# Side-chain swaps in a nanobody designed against a DUF4258 protein

An isoleucine at the end of a helix anchored the binding site, offering both a nonpolar side chain and a backbone hydrogen bond. It belonged to the target, a DUF4258 domain-containing protein from the DPANN group. All structures and effects on binding described here were computed predictions, not laboratory measurements.

Target sequence: MGIIYTEYADETIIERKIGKESIKQAIITPDEIVDGKDNRKIAHKIIGDKLLRVVFEKEVKAYIVITAYYTQPRRYIK

Starting nanobody: QVQLVESGGGLVQAGGSLRLSCAASGSISSDNTMGWYRQAPGKQRELVAAIDSDGVTAYADSVKGRFTISRDNAKNTVYLQMNSLKPGDTAVYYCNLYVRRGTRIDRYWGQGTQVTVSS

Backbone model:
Amino acid sequence: MGIIYTEYADETIIERKIGKESIKQAIITPDEIVDGKDNRKIAHKIIGDKLLRVVFEKEVKAYIVITAYYTQPRRYIK
Amino acid sequence: QVQLVESGGGLVQAGGSLRLSCAASGSISSDNTMGWYRQAPGKQRELVAAIDSDGVTAYADSVKGRFTISRDNAKNTVYLQMNSLKPGDTAVYYCNLYVRRGTRIDRYWGQGTQVTVSS
């Protein structure tokens, strides 16, 4: 039970220097959740002056993290 | 309507411990996160710790290793065990509940409980 990272997600979060604690914060205490492609969800969390986007699937017993990245909040702020 | 009732705050000396509790009442979907935020004077409210209904936890860096969050799903109650307290932990601690339905998030806040850590 918990959070599972795909091989792609593990590789990309290391490459992008994203902490897993920040990903957990985005998933369970998001500022916003939006729909993504292929029935996936995207959690949005402001961290500092950047927006963390976490693409995930919710399974019965786990969140499956597909990828994550930082971007500028202006693209997603109303 | 959801209500959150906090308890366990108080005055403690540096190095000491406190345990906070928060009970949620009302109709709550199974996809929820309970947690604690804190706000010191002149500062913004910040996440301390959170735990979702499946037991996934998240902690602020400043408290990781010292604070432990846990929950009792049958009672819809969340607990925060605060050890090795420092004066910088002084704040009003707010219980918080996120209830999720798809992309919709409903947020509820408690009234807050004061934690004061003296040196």

Numbering runs sequentially along each chain and follows no antibody scheme. At the start, binder residues T33, D52, V56 and A58 surrounded that isoleucine, target I28. Of the nanobody's binding loops, CDR2 ran alongside the helix, while CDR3 covered the stretch from target T29 to V34. Each design was made from, and compared with, the best one so far, called the template.

## 1. Y98->Q

The call for Y98->Q was that predicted binding went up. In CDR3, the tyrosine had rested against target T29 and P30, whereas glutamine only grazed these and I28. Binder R100 also gained contact with target I33. The slimmer side chain may have let the loop settle more favorably. This design became the template.

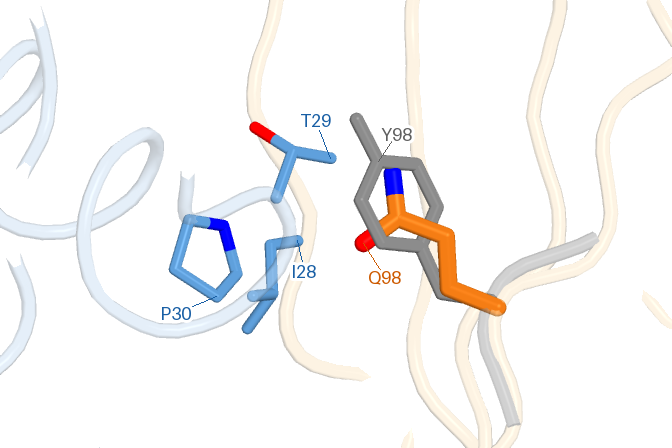
Y98->Q beside target I28, T29 and P30, with the old side chain in gray, the new one in orange and target residues in blue. In every panel, a dashed line is a polar contact in that particular model; the text follows the consensus of the predictions, so the two can differ.

## 2. R100->L

In the R100->L variant, the modelled bond with the target was about as strong as in the template. This CDR3 arginine had touched target I33 and hydrogen-bonded to target Y63 and the I27 backbone. Leucine kept only the I33 contact, which binder I105 lost. The hydrogen bonds thus seemed dispensable, perhaps because burying a charged group has its own cost. The template stayed.

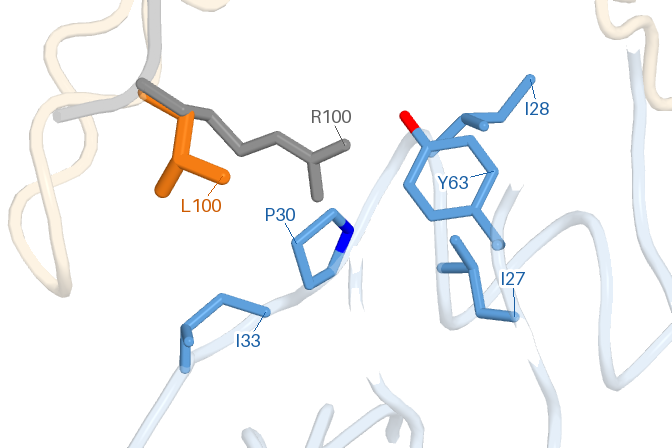
R100->L with target I27, I28, P30, I33 and Y63.

## 3. T33->M

The predicted effect of T33->M on target engagement was a large reduction. In CDR1, threonine had both touched target I28 and hydrogen-bonded to its backbone. Methionine lay against target I28 and T29 without that bond, and new contacts from binder V56 and R100 did not compensate. A short side chain with a hydroxyl apparently suited this spot, and threonine was retained.

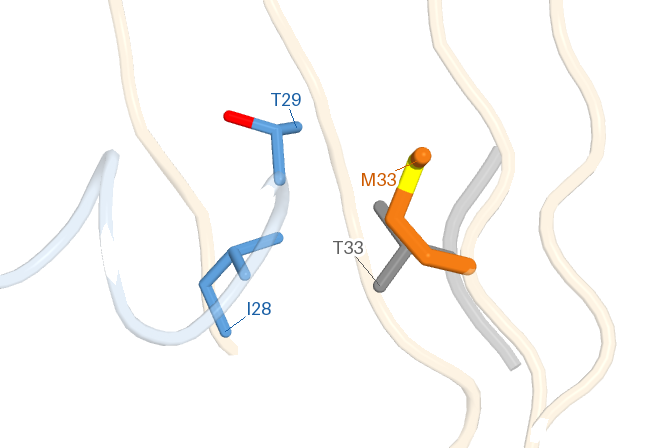
T33->M with target I28 and T29.

## 4. R107->H

For R107->H, computed binding was down. The CDR3 arginine had hydrogen-bonded to the backbone of target P30 and D31, but the shorter histidine found no lasting partner. Binder I105 also parted from target I33. These losses, with nothing gained in return, probably accounted for the decline, and the swap was discarded.

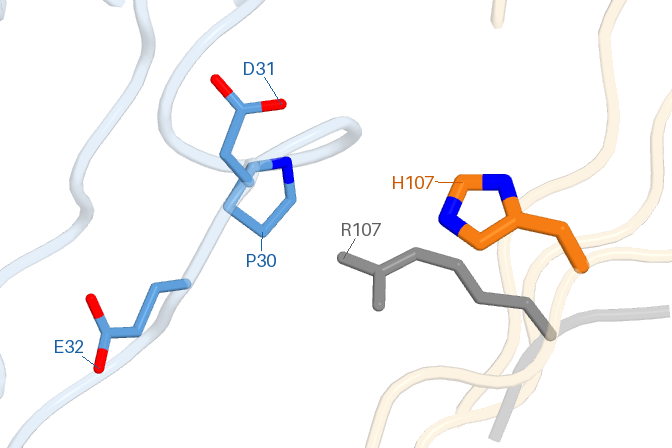
R107->H with target P30, D31 and E32.

## 5. R100->F

The R100->F variant was predicted to hold the target more strongly than the template did. Phenylalanine gave up arginine's hydrogen bonds but lay against target P30 as well as I33. In CDR2, D54 picked up target M1, and V56 picked up target Y63. Aromatic rings often stack well on proline, which may explain a gain that leucine had not delivered. The template now carried Y98->Q + R100->F.

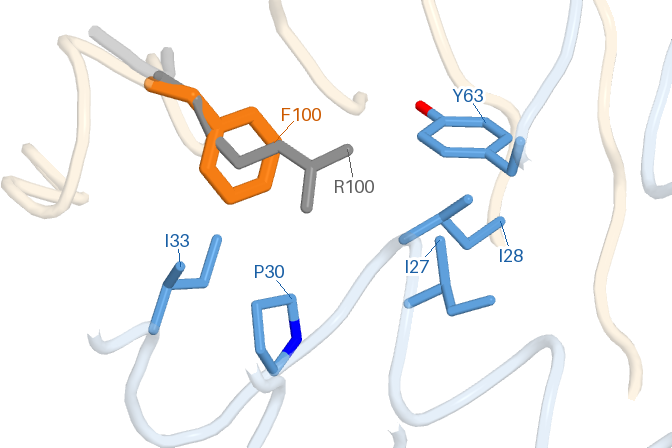
R100->F with target I27, I28, P30, I33 and Y63.

## 6. T103->V

T103->V left modelled target engagement comparable to the template's. Threonine and valine are similar in shape, and at this CDR3 position both sat against target I33 and V34. The threonine hydroxyl therefore appeared to contribute little here. The swap was not carried forward.

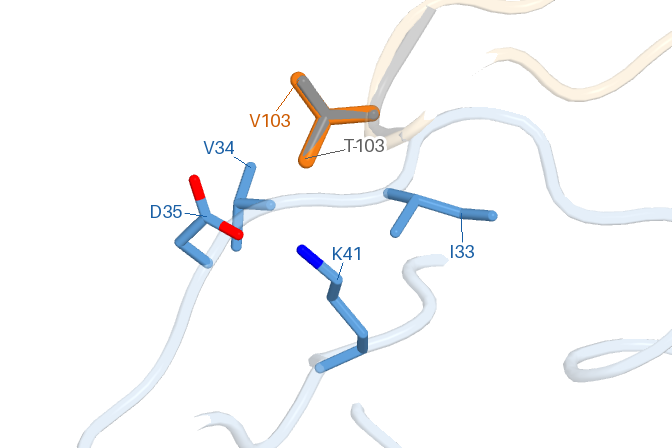
T103->V with target I33, V34, D35 and K41.

## 7. V56->I

The prediction for V56->I was that binding stayed flat. This CDR2 valine nestled among target G2, I3, I28 and Y63, and isoleucine met the same partners. The largely nonpolar patch seemed to accommodate an extra carbon without rewarding it, so valine remained.

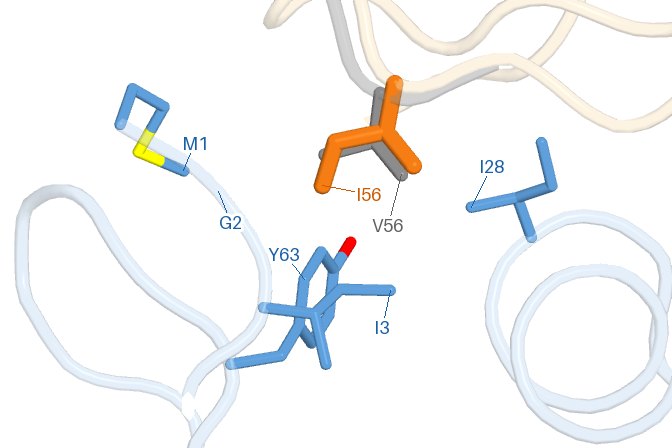
V56->I with target M1, G2, I3, I28 and Y63.

## 8. I51->T

In the I51->T variant, computed binding was about as strong as in the template. Either side chain at this CDR2 position merely brushed target I28, which probably explained why greater polarity mattered little. Binder V56 gained contact with target K24 to no evident benefit, and the template was unchanged.

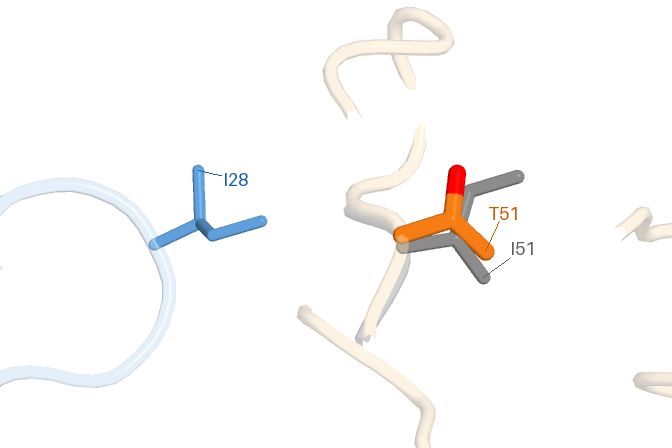
I51->T with target I28.

## 9. T103->Y

T103->Y reduced predicted engagement relative to the template. Tyrosine kept threonine's contacts with target I33 and V34, extended to D35 and K41, and hydrogen-bonded to D35. However, binder I105 came away from target E32 and I33. The bulky ring may have won its new contacts by displacing a more useful neighbor. It was not kept.

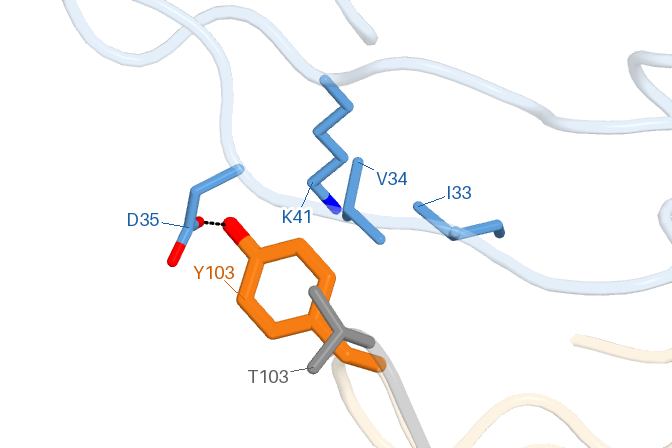
T103->Y with target I33, V34, D35 and K41.

## 10. Q98->R

The call for Q98->R was a drop in predicted binding. Where glutamine had only skimmed target T29 and P30, arginine pressed against T29 and hydrogen-bonded to the P30 backbone. It also brought its positive charge near target K45, and that repulsion plausibly outweighed the added contacts. Glutamine stayed in the template.

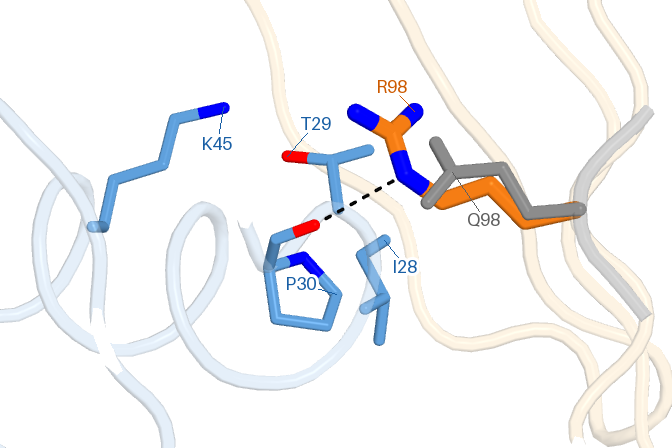
Q98->R with target I28, T29, P30 and K45.

## 11. D54->L

In the D54->L variant, the modelled bond with the target was stronger than in the template. The CDR2 aspartate had touched target M1 and formed a salt bridge with target K58. Leucine instead settled against target K61, A62 and Y63, while binder D52 added contact with target Y63 and binder V56 with target K24. Exposed salt bridges often yield little because water competes for both charges, so covering the nonpolar parts of this patch was probably worth more. The swap joined the template.

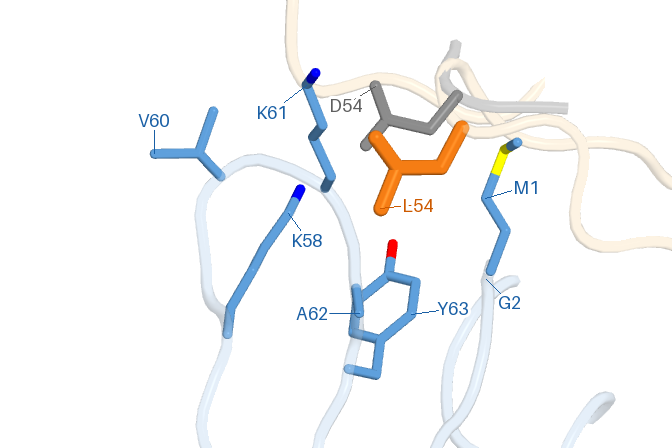
D54->L with target M1, K58, K61, A62 and Y63.

## 12. R107->E

After R107->E, computed target engagement was comparable to the template's. Glutamate lost arginine's hydrogen bonds to the backbone of target P30 and D31 and made no persistent contact of its own. Binder Q98, however, formed a hydrogen bond to the P30 backbone. That replacement, absent with histidine, may explain why the charge reversal was tolerated. Arginine was retained.

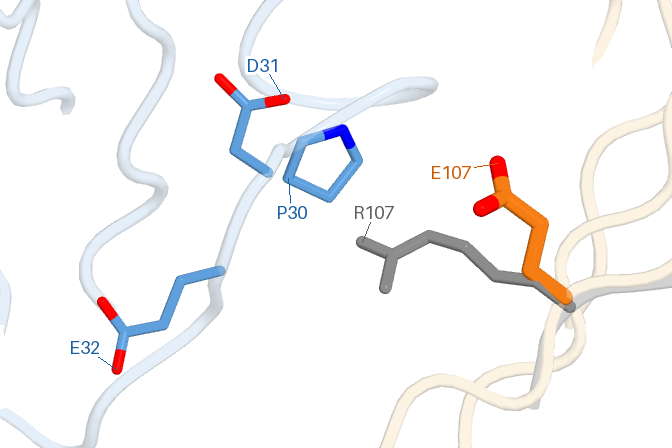
R107->E with target P30, D31 and E32.

## 13. A58->P

For A58->P, predicted binding was down. The CDR2 alanine had fitted against target K24, Q25 and I28, and proline lost Q25. On either side, backbone hydrogen bonds disappeared, from binder T57 to target K24 and from binder Y59 to target Q25. Proline's rigid ring likely distorted the segment lining the helix, and the swap was dropped.

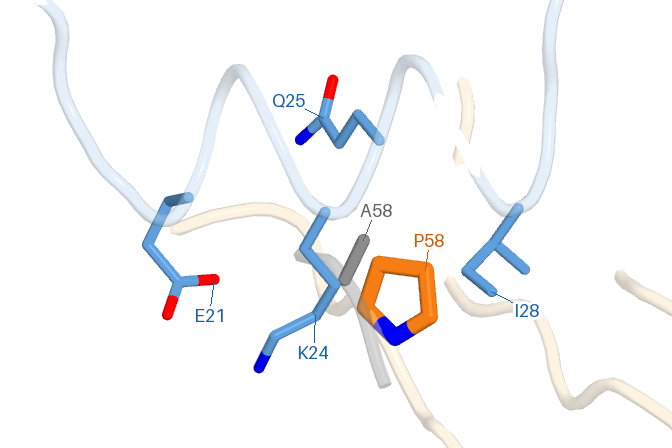
A58->P with target E21, K24, Q25 and I28.

## 14. L54->K

The L54->K variant was expected to bind about as strongly as the template. Lysine preserved the contacts with target K61, A62 and Y63 and added hydrogen bonds to the backbone of E59 and V60, while binder I105 lost target I33. Lysine's long hydrocarbon stem probably stood in for leucine, with no net gain from the charged tip. Leucine stayed.

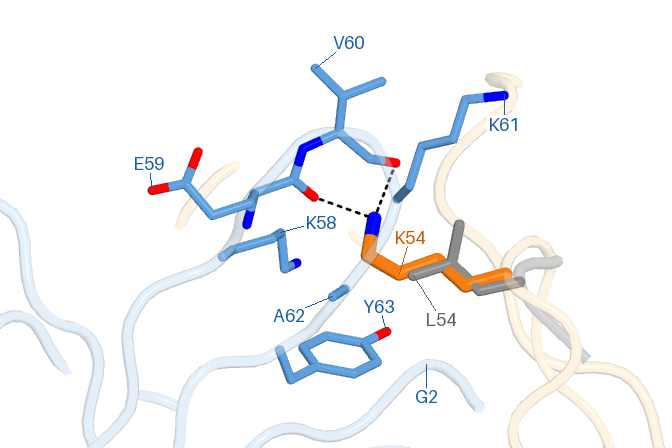
L54->K with target E59, V60, K61, A62 and Y63.

## 15. T33->Y

T33->Y sharply reduced modelled engagement relative to the template. Like methionine, tyrosine touched target I28 and T29 but lacked threonine's hydrogen bond to the I28 backbone. Binder V56 also lost target K24. Tyrosine's hydroxyl, at the far end of a ring, presumably could not reach the position that threonine's had occupied. The swap was rejected.

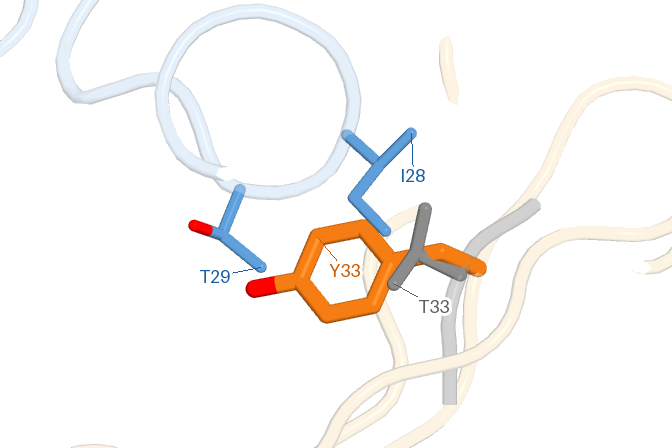
T33->Y with target I28 and T29.

## 16. D31->L

The call for D31->L, in the binder's CDR1, was that predicted binding stayed flat. Aspartate had formed a salt bridge with target K58, whereas leucine leaned on target K58 and Y63. Charge pairing and nonpolar contact appeared to be a roughly even trade here, and the template kept aspartate.

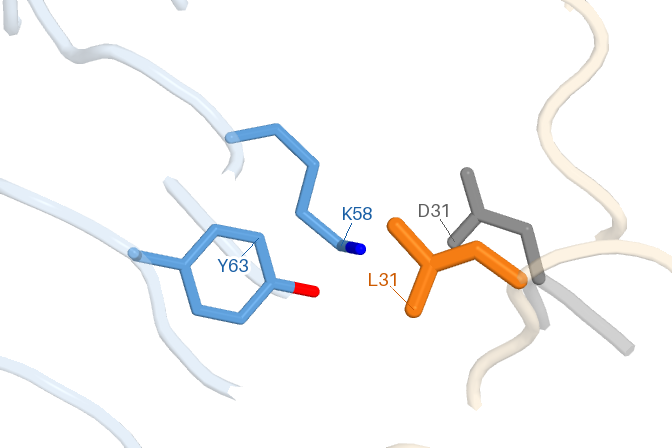
Binder D31->L with target K58 and Y63.

## 17. T103->W

In the T103->W variant, the computed bond with the target was weaker than in the template. Threonine had rested on target I33 and V34, but tryptophan scarcely reached I33, and binder I105 lost that residue. Together with the tyrosine result, this suggested that large rings fitted poorly at this position. The swap was not adopted.

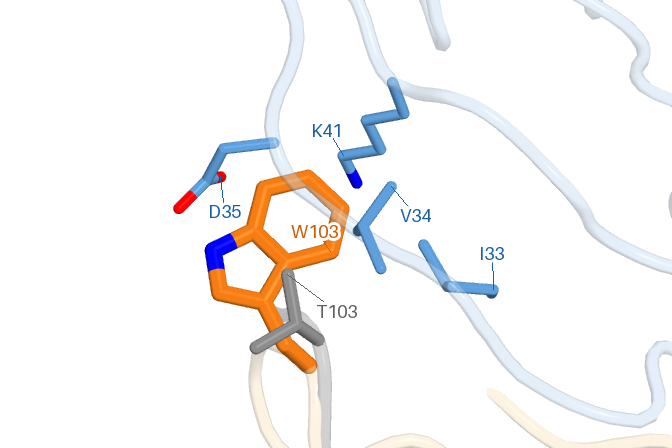
T103->W with target I33, V34, D35 and K41.

## The final design

The best design overall was design 11, carrying D54->L + Y98->Q + R100->F. Its predicted binding was far better than that of the starting nanobody, and its interface was modelled with confidence.

Final sequence: QVQLVESGGGLVQAGGSLRLSCAASGSISSDNTMGWYRQAPGKQRELVAAIDSLGVTAYADSVKGRFTISRDNAKNTVYLQMNSLKPGDTAVYYCNLQVFRGTRIDRYWGQGTQVTVSS

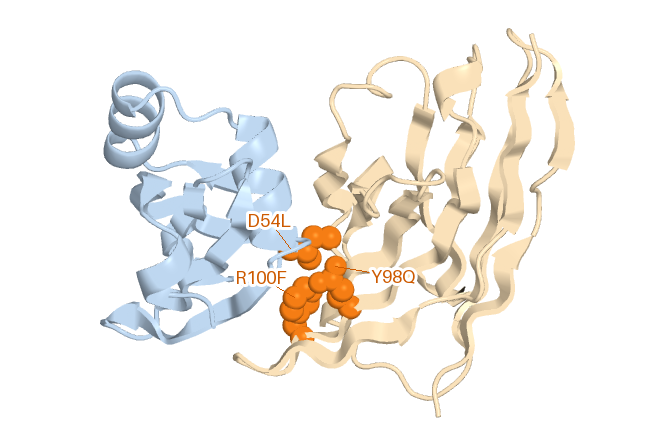
The whole final complex, with the target in pale blue, the binder in pale orange and the side chains of D54->L + Y98->Q + R100->F as orange spheres.

## What this target wants from a binder

The predictions favored a close fit around target I28. Binder position 33 was the most sensitive one tested and did best as threonine, hydrogen-bonded to the I28 backbone. Valine or isoleucine suited binder position 56, and alanine at 58 preserved the neighboring backbone bonds to the helix. Binder L47, D52 and K64 also met target Q25, Y63 and E21, respectively, but were never varied.

On the flanks, the predictions favored nonpolar coverage: phenylalanine at binder position 100 over target P30 and I33, and leucine or lysine at binder position 54 against target K61, A62 and Y63. Elsewhere in CDR3, they preferred neutral glutamine at 98, compact threonine or valine at 103, and arginine or glutamate over histidine at 107.

They disfavored long or bulky side chains at binder position 33, proline at 58, arginine at 98 near target K45, and large rings at 103. Added contacts did not reliably raise predicted binding, particularly when they came with charge repulsion or cost a neighbor its hold on the target.